Designing a minibinder against a Dabb family protein

The chemical problem at this site was one of mixed character. The target, a Dabb family protein from Undibacterium, presented hydrophobic side chains among acids, lysines and glutamines, across helices and neighbouring strands. A partner had to cover the greasy surface while accommodating the polar groups around it.

The target sequence, possibly one domain of the protein: MLGHIAAFSHHVLFCLKRPDSSEDRAQLLAALHALAQIEVVRGMHISLPAAPGHDPVVDRNYDLSLLLFFDSIEDEKTYQSHALHQKFIQENAALLGSVRVFDSFSQNSN

The starting binder, 91 residues long: GLSLQELIYNVLRAMGFSDDDARWLASLLAWFIRSYVAAQEKKNEDGGFDLDTDEFLNALREFFKKLGFDVSSDVIRRVRDAARDFYRENQ

In silico complex, binder last:
């Protein structure tokens, strides 16, 4: 059976400005892991596009994914205002070619 | 209605940025501004924020510098205006 599902999710798809740079990828990955210290984060999934599938409905146009779960949208705002999150943006923004954000309310509580 | 990223992109294009630079900067600026607003909302008792401050203009300037751009104050103010209009106007 499906367990507890957090009320709010924050999903960010990152493209690197230099996708061929293993150094930049490693730096971003390490910086993403450091966000786990932010206490309101109830769950964290950091991932790469799945390989080797070639299914046109599977969107692989990103370099790294950060999926975070929170108990509320207010907790996600606490995450965004946290000094570690502000540090993450300030220190790593220049590595990025684009950022796409998908914020969602859970619909599983029926 | 246009997203914050789309509004910023339009400002940068109007100010003469290339399509590639405007797309890149708009994506990152929208992300930065969202975080800035959330931080103000959390700190303020009424859940409010104010983008008409020198503090925000300086934060934008420093963010542009981190991305490699030393832009005019007019660019900074027009980006601030787009963000303010997105968050406060409902048109």
């Amino acid at each position: 059976m499906l367990g507890h599902i957090a009320a709010f999710s924050h999903h960010v798809l990152f493209c690197l400005k230099r996708p061929d740079s293993s150094e930049d990828r490693a730096q971003l990955l390490a910086a993403l892991h450091a966000l786990a210290q932010i206490e309101v984060v109830r769950g964290m999934h950091i991932s790469l596009p799945a390989a080797p599938g070639h299914d046109p409905v599977v969107d692989r146009n990103y370099d790294l994914s950060l999926l975070l779960f929170f108990d509320s949208i207010e907790d996600e705002k606490t995450y965004q205002s946290h000094a570690l999150h502000q540090k993450f943006i300030q220190e790593n923004a220049a590595l990025l070619g684009s950022v796409r954000v998908f914020d969602s309310f859970s619909q599983n509580s029926n | 209605g246009l997203s914050l990223q789309e509004l910023i992109y339009n400002v940068l294009r109007a100010m003469g940025f290339s399509d590639d630079d405007a797309r890149w900067l708009a994506s990152l600026l929208a992300w930065f501004i969202r975080s800035y607003v959330a931080a103000q909302e959390k700190k303020n008792e009424d859940g409010g924020f104010d983008l008409d401050t020198d503090e925000f203009l300086n934060a934008l300037r420093e963010f542009f510098k981190k991305l490699g751009f030393d832009v005019s104050s007019d660019v900074i103010r027009r980006v601030r205006d787009a963000a303010r209009d997105f968050y406060r106007e409902n048109q």

All structures and effects described here came from computation, and none from experiment.

The binder approached with its second and third helices. Its residues discussed below lie between positions 24 and 67, and all others named belong to the target. Each mutant was built from, and compared with, the best design so far, which we call the working design.

1. We begin on helix 2, with aspartate in place of Ala38, which had rested against the target's Gln80. The predicted effect was positive, and this became the working design. Asp38 kept that contact and reached Lys77, while the binder's Ser35 gained a hydrogen bond to Gln80. These additions may have outweighed the cost of bringing an acid near the target's Glu76.

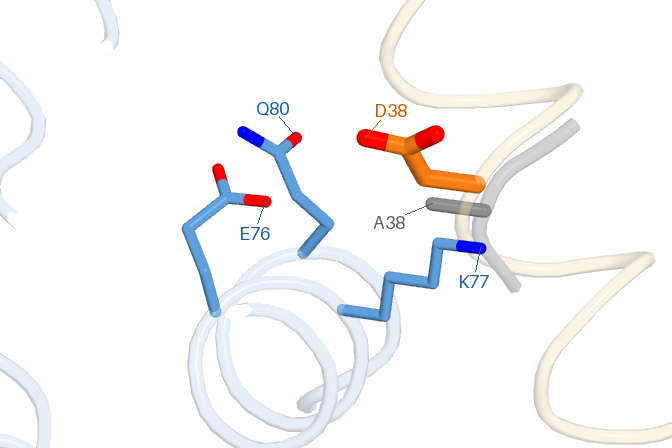
Aspartate in place of Ala38 near the target's Glu76, Lys77 and Gln80, with the old side chain gray, the new one orange and target residues blue. In every panel, a dashed line is a polar contact in that particular model; the text follows the consensus of the predictions, so the two can differ.

2. Next came alanine in place of Leu25, a helix 2 residue with no lasting hold on the target. Its predicted effect was negative. Alanine made no steady contact either, so the interface offered no explanation. Perhaps the leucine supported the binder's own fold.

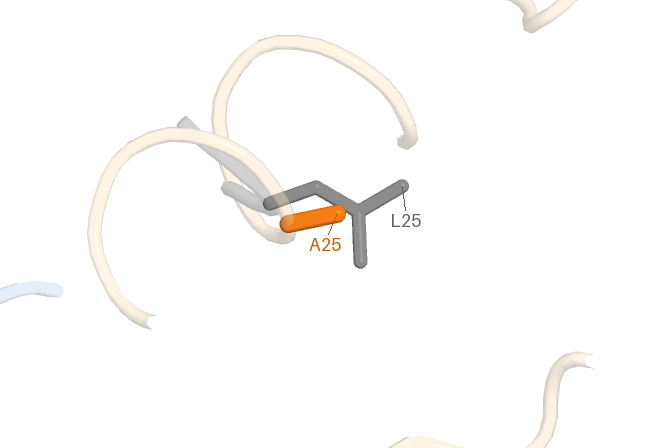
Alanine in place of Leu25, with no target residue near enough to draw.

3. This mutant carried histidine in place of Lys42, which had lain against the target's Lys77 and Thr78 and hydrogen-bonded to the threonine. The prediction was a negative effect. Histidine preserved all of that and added Ser81, but the binder's Arg34 lost its salt bridge to Glu76. That more distant loss may have been the cost.

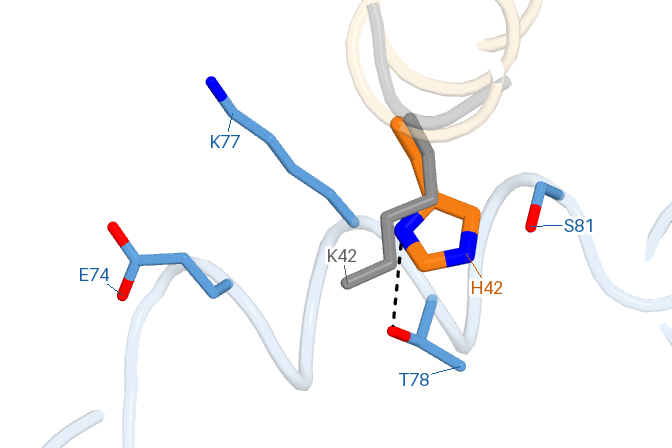
Histidine in place of Lys42, beside the target's Glu74, Lys77, Thr78 and Ser81.

4. Four substitutions arrived together: threonine in place of Ala39, glutamate in place of Lys42, tryptophan in place of Phe63 and tyrosine in place of Lys66. The originals had touched, respectively, the target's Ser81, Lys77 and Thr78, Ala93, and Gln90. The predicted effect was strongly negative. No reliable binding arrangement emerged, and the blame could not be apportioned.

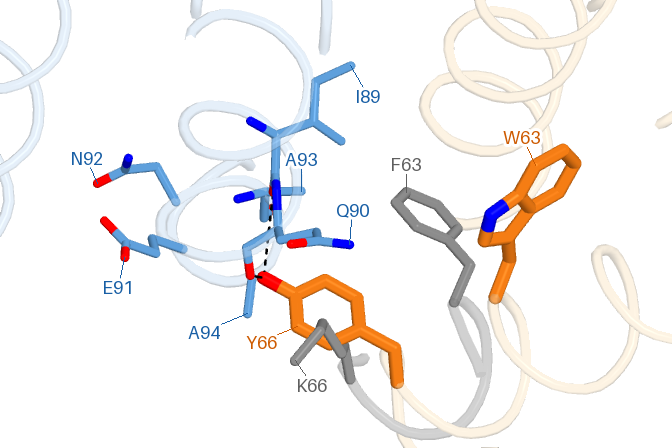
Tyrosine in place of Lys66 and tryptophan in place of Phe63, by target residues Ile89 to Ala94.

5. Now consider only tyrosine in place of Lys66, the helix 3 neighbour of the target's Gln90. A large negative effect was predicted. Yet the tyrosine hydrogen-bonded to the backbone of Gln90, Glu91 and Asn92, and also leaned on Ala93 and Ala94. These contacts did not explain the decline, a reminder that touching more of a target need not improve a design.

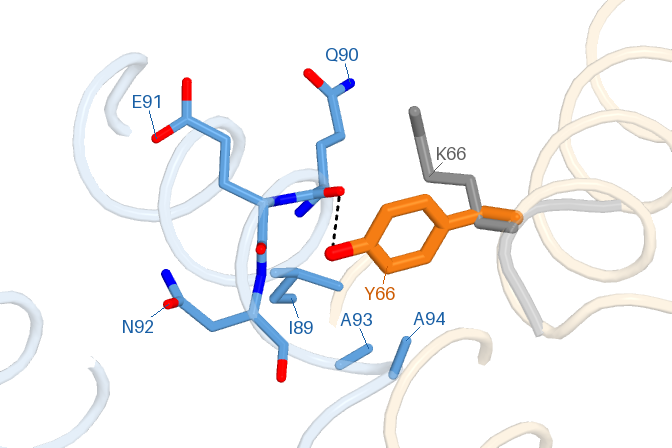
Tyrosine in place of Lys66, alongside target residues Ile89 to Ala94.

6. Here we had arginine in place of Ser27, glutamine in place of Phe32, histidine in place of Arg34 and serine in place of Lys66. On the target, Ser27 had hydrogen-bonded to the Val99 backbone, Phe32 had grazed Ile89 and Gln90, Arg34 had paired with Glu76 and Asp103, and Lys66 had met Gln90. Together their predicted effect was strongly negative. Arg27 bonded to the Gly97 backbone instead, Gln32 settled against Ile89, Ser66 made only glancing contact, and His34 held nothing steadily. The binder's Asp38 and Phe63 also let go of Lys77 and Ala93. Losing both salt bridges was a plausible cause, though it was not isolated.

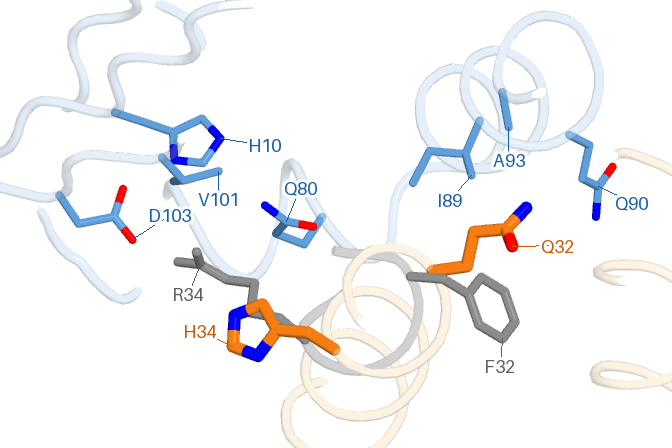
Histidine in place of Arg34 and glutamine in place of Phe32, with target residues including Gln80, Ile89 and Asp103.

7. The next substitution was aspartate in place of Phe32, whose ring had only brushed the target's Ile89 and Gln90. The predicted effect was negative and large. The complex could no longer be modelled with confidence. So faint a contact hardly accounted for this, but a charge may have been unwelcome in hydrophobic surroundings, or the ring may have braced the binder itself.

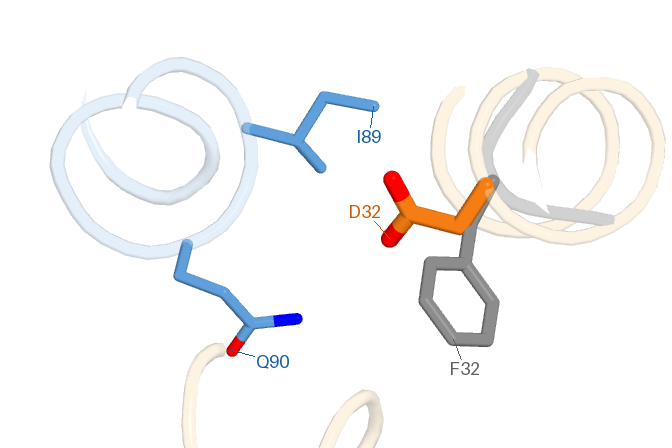
Aspartate in place of Phe32, overlaid on the working design's pose near the target's Ile89 and Gln90.

8. On helix 3 came phenylalanine in place of Leu67, which had sat against the target's Ala93 and Ala94. This had a strongly negative predicted effect. The ring met the same alanines, and the binder's Lys66 even gained a hydrogen bond to the Gln90 backbone. The contacts left the result unexplained, although a rigid ring may have fitted less comfortably than leucine.

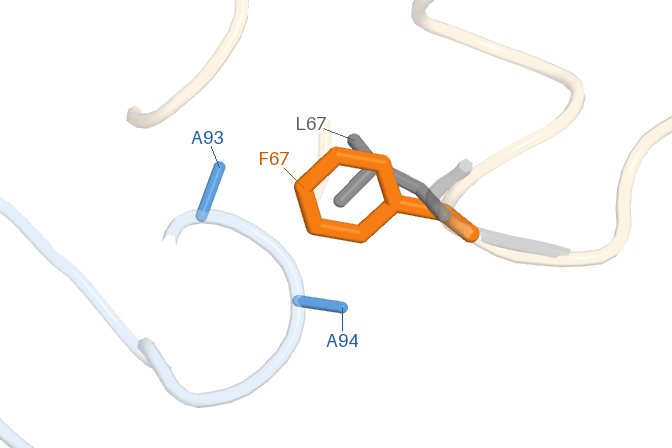
Phenylalanine in place of Leu67, facing the target's Ala93 and Ala94.

9. Back on helix 2, we turn to tyrosine in place of Trp31, which had nestled among the target's Phe14, Phe88, Ile89, Leu96 and Val99. The effect, as predicted by the calculation, was negative. Tyrosine retained only Ile89 and Val99, suggesting that its single ring could not span the hydrophobic patch as the indole had.

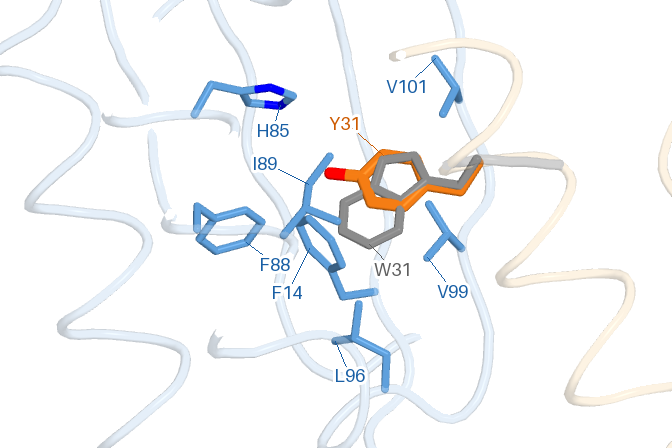
Tyrosine in place of Trp31, among target residues including Phe14, Phe88, Ile89, Leu96 and Val99.

10. This mutant had arginine in place of Ala39, which had touched the target's Ser81. A negative effect was predicted. Arginine kept Ser81 and extended to Gln86, the binder's Arg34 met Gln80, and Lys66 bonded to the Gln90 backbone. Nothing in those gains accounted for the result.

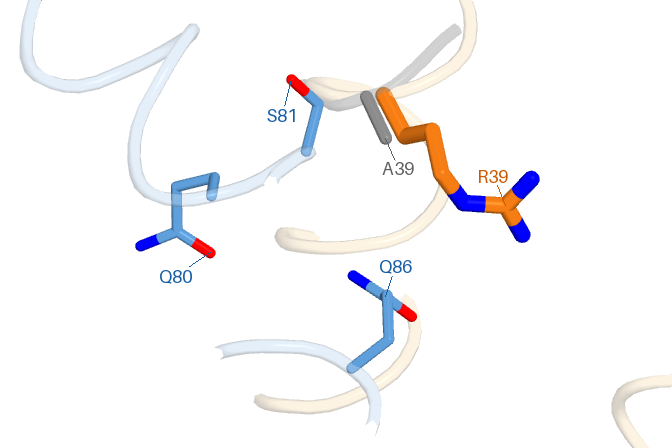
Arginine in place of Ala39, near the target's Gln80, Ser81 and Gln86.

11. Then came tyrosine in place of Leu67, again the partner of the target's Ala93 and Ala94. The predicted effect proved strongly negative. No dependable pose was found. Taken with the phenylalanine mutant, this suggested that aromatic bulk suited the position poorly.

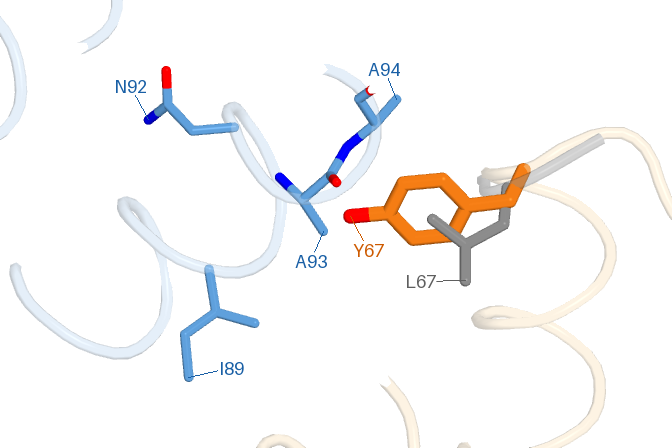
Tyrosine in place of Leu67, overlaid on the working design's pose by the target's Ile89, Asn92, Ala93 and Ala94.

12. This combination put glycine in place of Leu28, glutamine in place of Ser35, asparagine in place of Ala39 and alanine in place of Leu67. The leucines had covered the target's Leu96 and its Ala93 and Ala94, respectively, while Ser35 had hydrogen-bonded to Gln80 and Ala39 had met Ser81. The predicted effect was large and negative. The binder's placement became uncertain. Trimming both leucines removed hydrophobic surface, and glycine tends to loosen helices, but no single cause could be established.

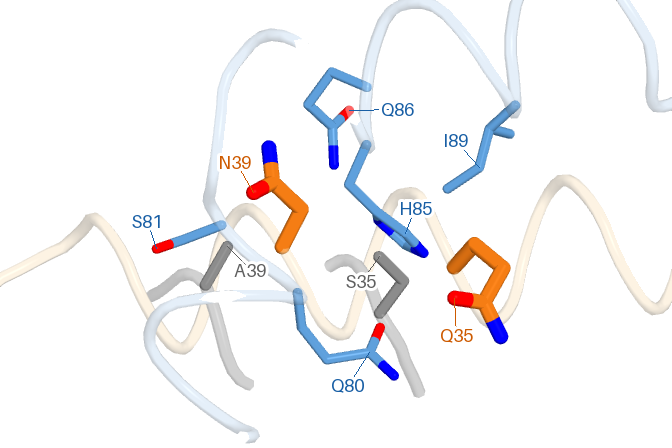
Glutamine in place of Ser35 and asparagine in place of Ala39, near the target's Gln80, Ser81, His85 and Gln86.

13. Early in helix 2 came arginine in place of Trp24, which had lain against the target's Lys17 and Gly97 and hydrogen-bonded to the Leu96 backbone. Here the predicted effect was positive, giving a new working design. Arginine kept those interactions and added a hydrogen bond to the Ala94 backbone. Elsewhere, the binder's Arg34 gained Gln80 and Asp38 lost Lys77. Arginine can donate to several carbonyls at once, which probably offset the like charge of nearby Lys17.

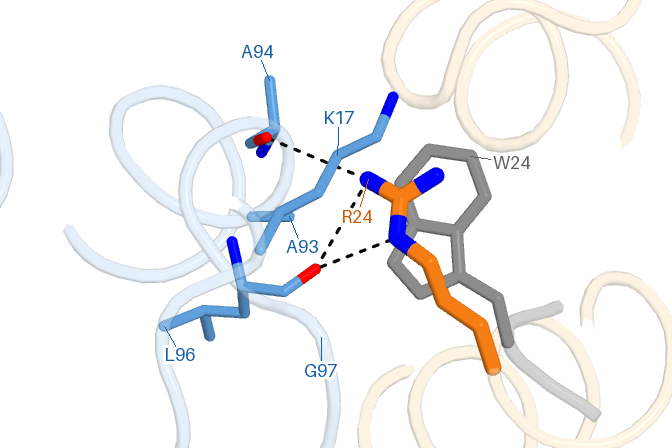
Arginine in place of Trp24, with the target's Lys17, Ala93, Ala94, Leu96 and Gly97.

14. We next consider leucine in place of Ser35, which was by then hydrogen-bonded to the target's Gln86 and the Gln80 backbone. The calculation predicted a large negative effect. Leucine pressed against Gln80, His85 and Ile89 but could form neither bond, and the binder's Arg34 and Ala39 lost their contacts with Gln80 and Ser81. Its bulk may have pushed this stretch of helix away.

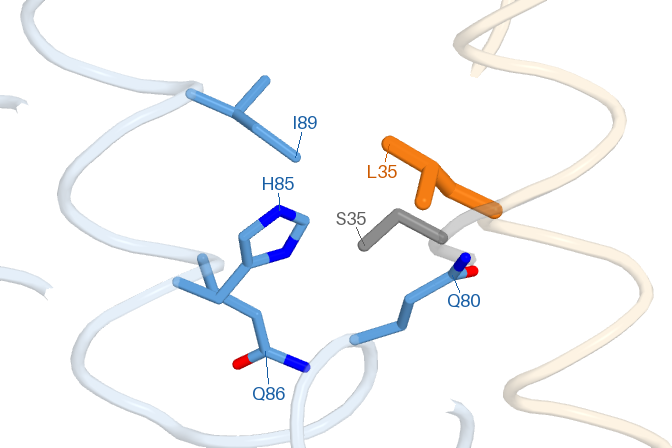
Leucine in place of Ser35, among the target's Gln80, His85, Gln86 and Ile89.

15. This mutant combined tyrosine in place of Leu28, proline in place of Phe32, leucine in place of Ser35 and leucine in place of Lys42. On the target, Leu28 had touched Leu96 and Ser98, Phe32 had skimmed Ile89 and Gln90, Ser35 had bonded to Gln80 and Gln86, and Lys42 had engaged Thr78 and Ser81. The predicted effect was strongly negative. The model gave no trustworthy complex. Leu35 had already been costly alone, and a mid-helix proline probably added strain.

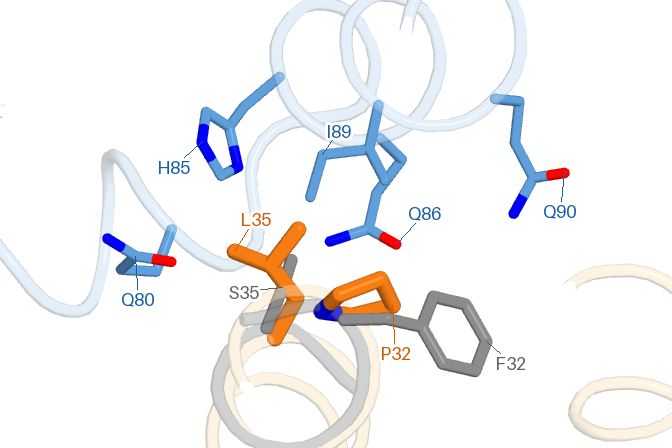
Leucine in place of Ser35 and proline in place of Phe32, overlaid on the working design's pose near the target's Gln80, His85 and Ile89.

16. This set comprised tyrosine in place of Phe32, alanine in place of Asp38, arginine in place of Ala39 and isoleucine in place of Lys66. Phe32 had skimmed the target's Ile89 and Gln90, Asp38 had touched Gln80 close to Glu76, Ala39 had met Ser81, and Lys66 had met Gln90. The predicted effect was positive, and all four were carried forward. Tyr32 just brushed Ile89, Ala38 lay against Gln80 and Ser81, Arg39 reached Ser81 and Gln86, and Ile66 covered Gln90 and Ala94. Relief of the repulsion with Glu76 and better packing by isoleucine may have helped, but neither was isolated. Arg39 alone had been unfavorable earlier, and Ala38 reversed an earlier gain, so context may have mattered.

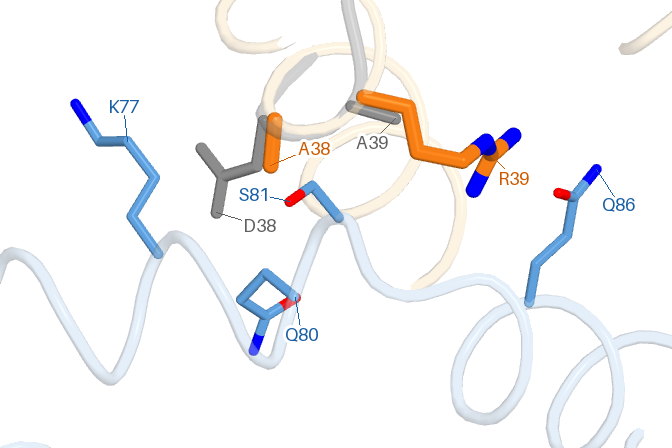
Alanine in place of Asp38 and arginine in place of Ala39, by the target's Lys77, Gln80, Ser81 and Gln86.

That last mutant was the best overall, with a confidently modelled interface and a large positive predicted effect relative to the start. It differed from the starting binder by Arg24, Tyr32, Arg39 and Ile66.

The final sequence: GLSLQELIYNVLRAMGFSDDDARRLASLLAWYIRSYVARQEKKNEDGGFDLDTDEFLNALREFFKILGFDVSSDVIRRVRDAARDFYRENQ

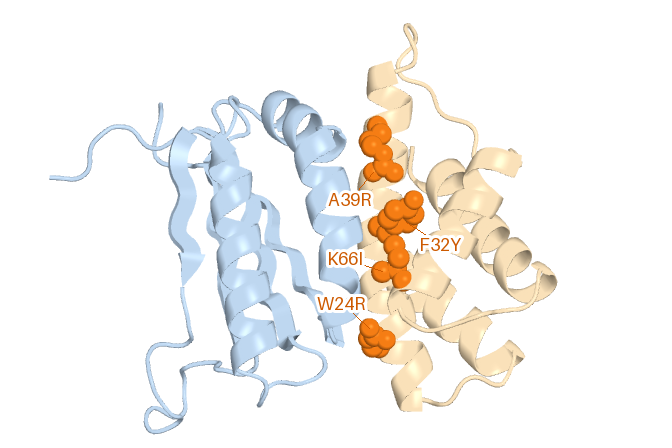
The whole final complex, with the target pale blue, the binder pale orange and side chains that differ from the start as orange spheres.

What, then, did this target want? The predictions favored tryptophan at binder position 31, spanning the target's Phe14, Phe88, Ile89, Leu96 and Val99, with Leu28, Phe63 and Leu67 continuing the hydrophobic cover. Around it they favored arginine at 24 for the Ala94 and Leu96 backbone, and a small hydrogen-bonding serine at 35. The best design also kept Ser27 on the Val99 backbone and Arg34 paired with Glu76 and Asp103, though neither was varied alone. An aromatic ring at 32 and lysine at 42 persisted, while Ala38, Arg39 and Ile66 had support only in combination with Tyr32. The predictions argued against a smaller ring at 31, an acid at 32, leucine at 35, histidine at 42, tyrosine at 66 and aromatics at 67, and against trimming Leu25, even though it had no steady contact with the target.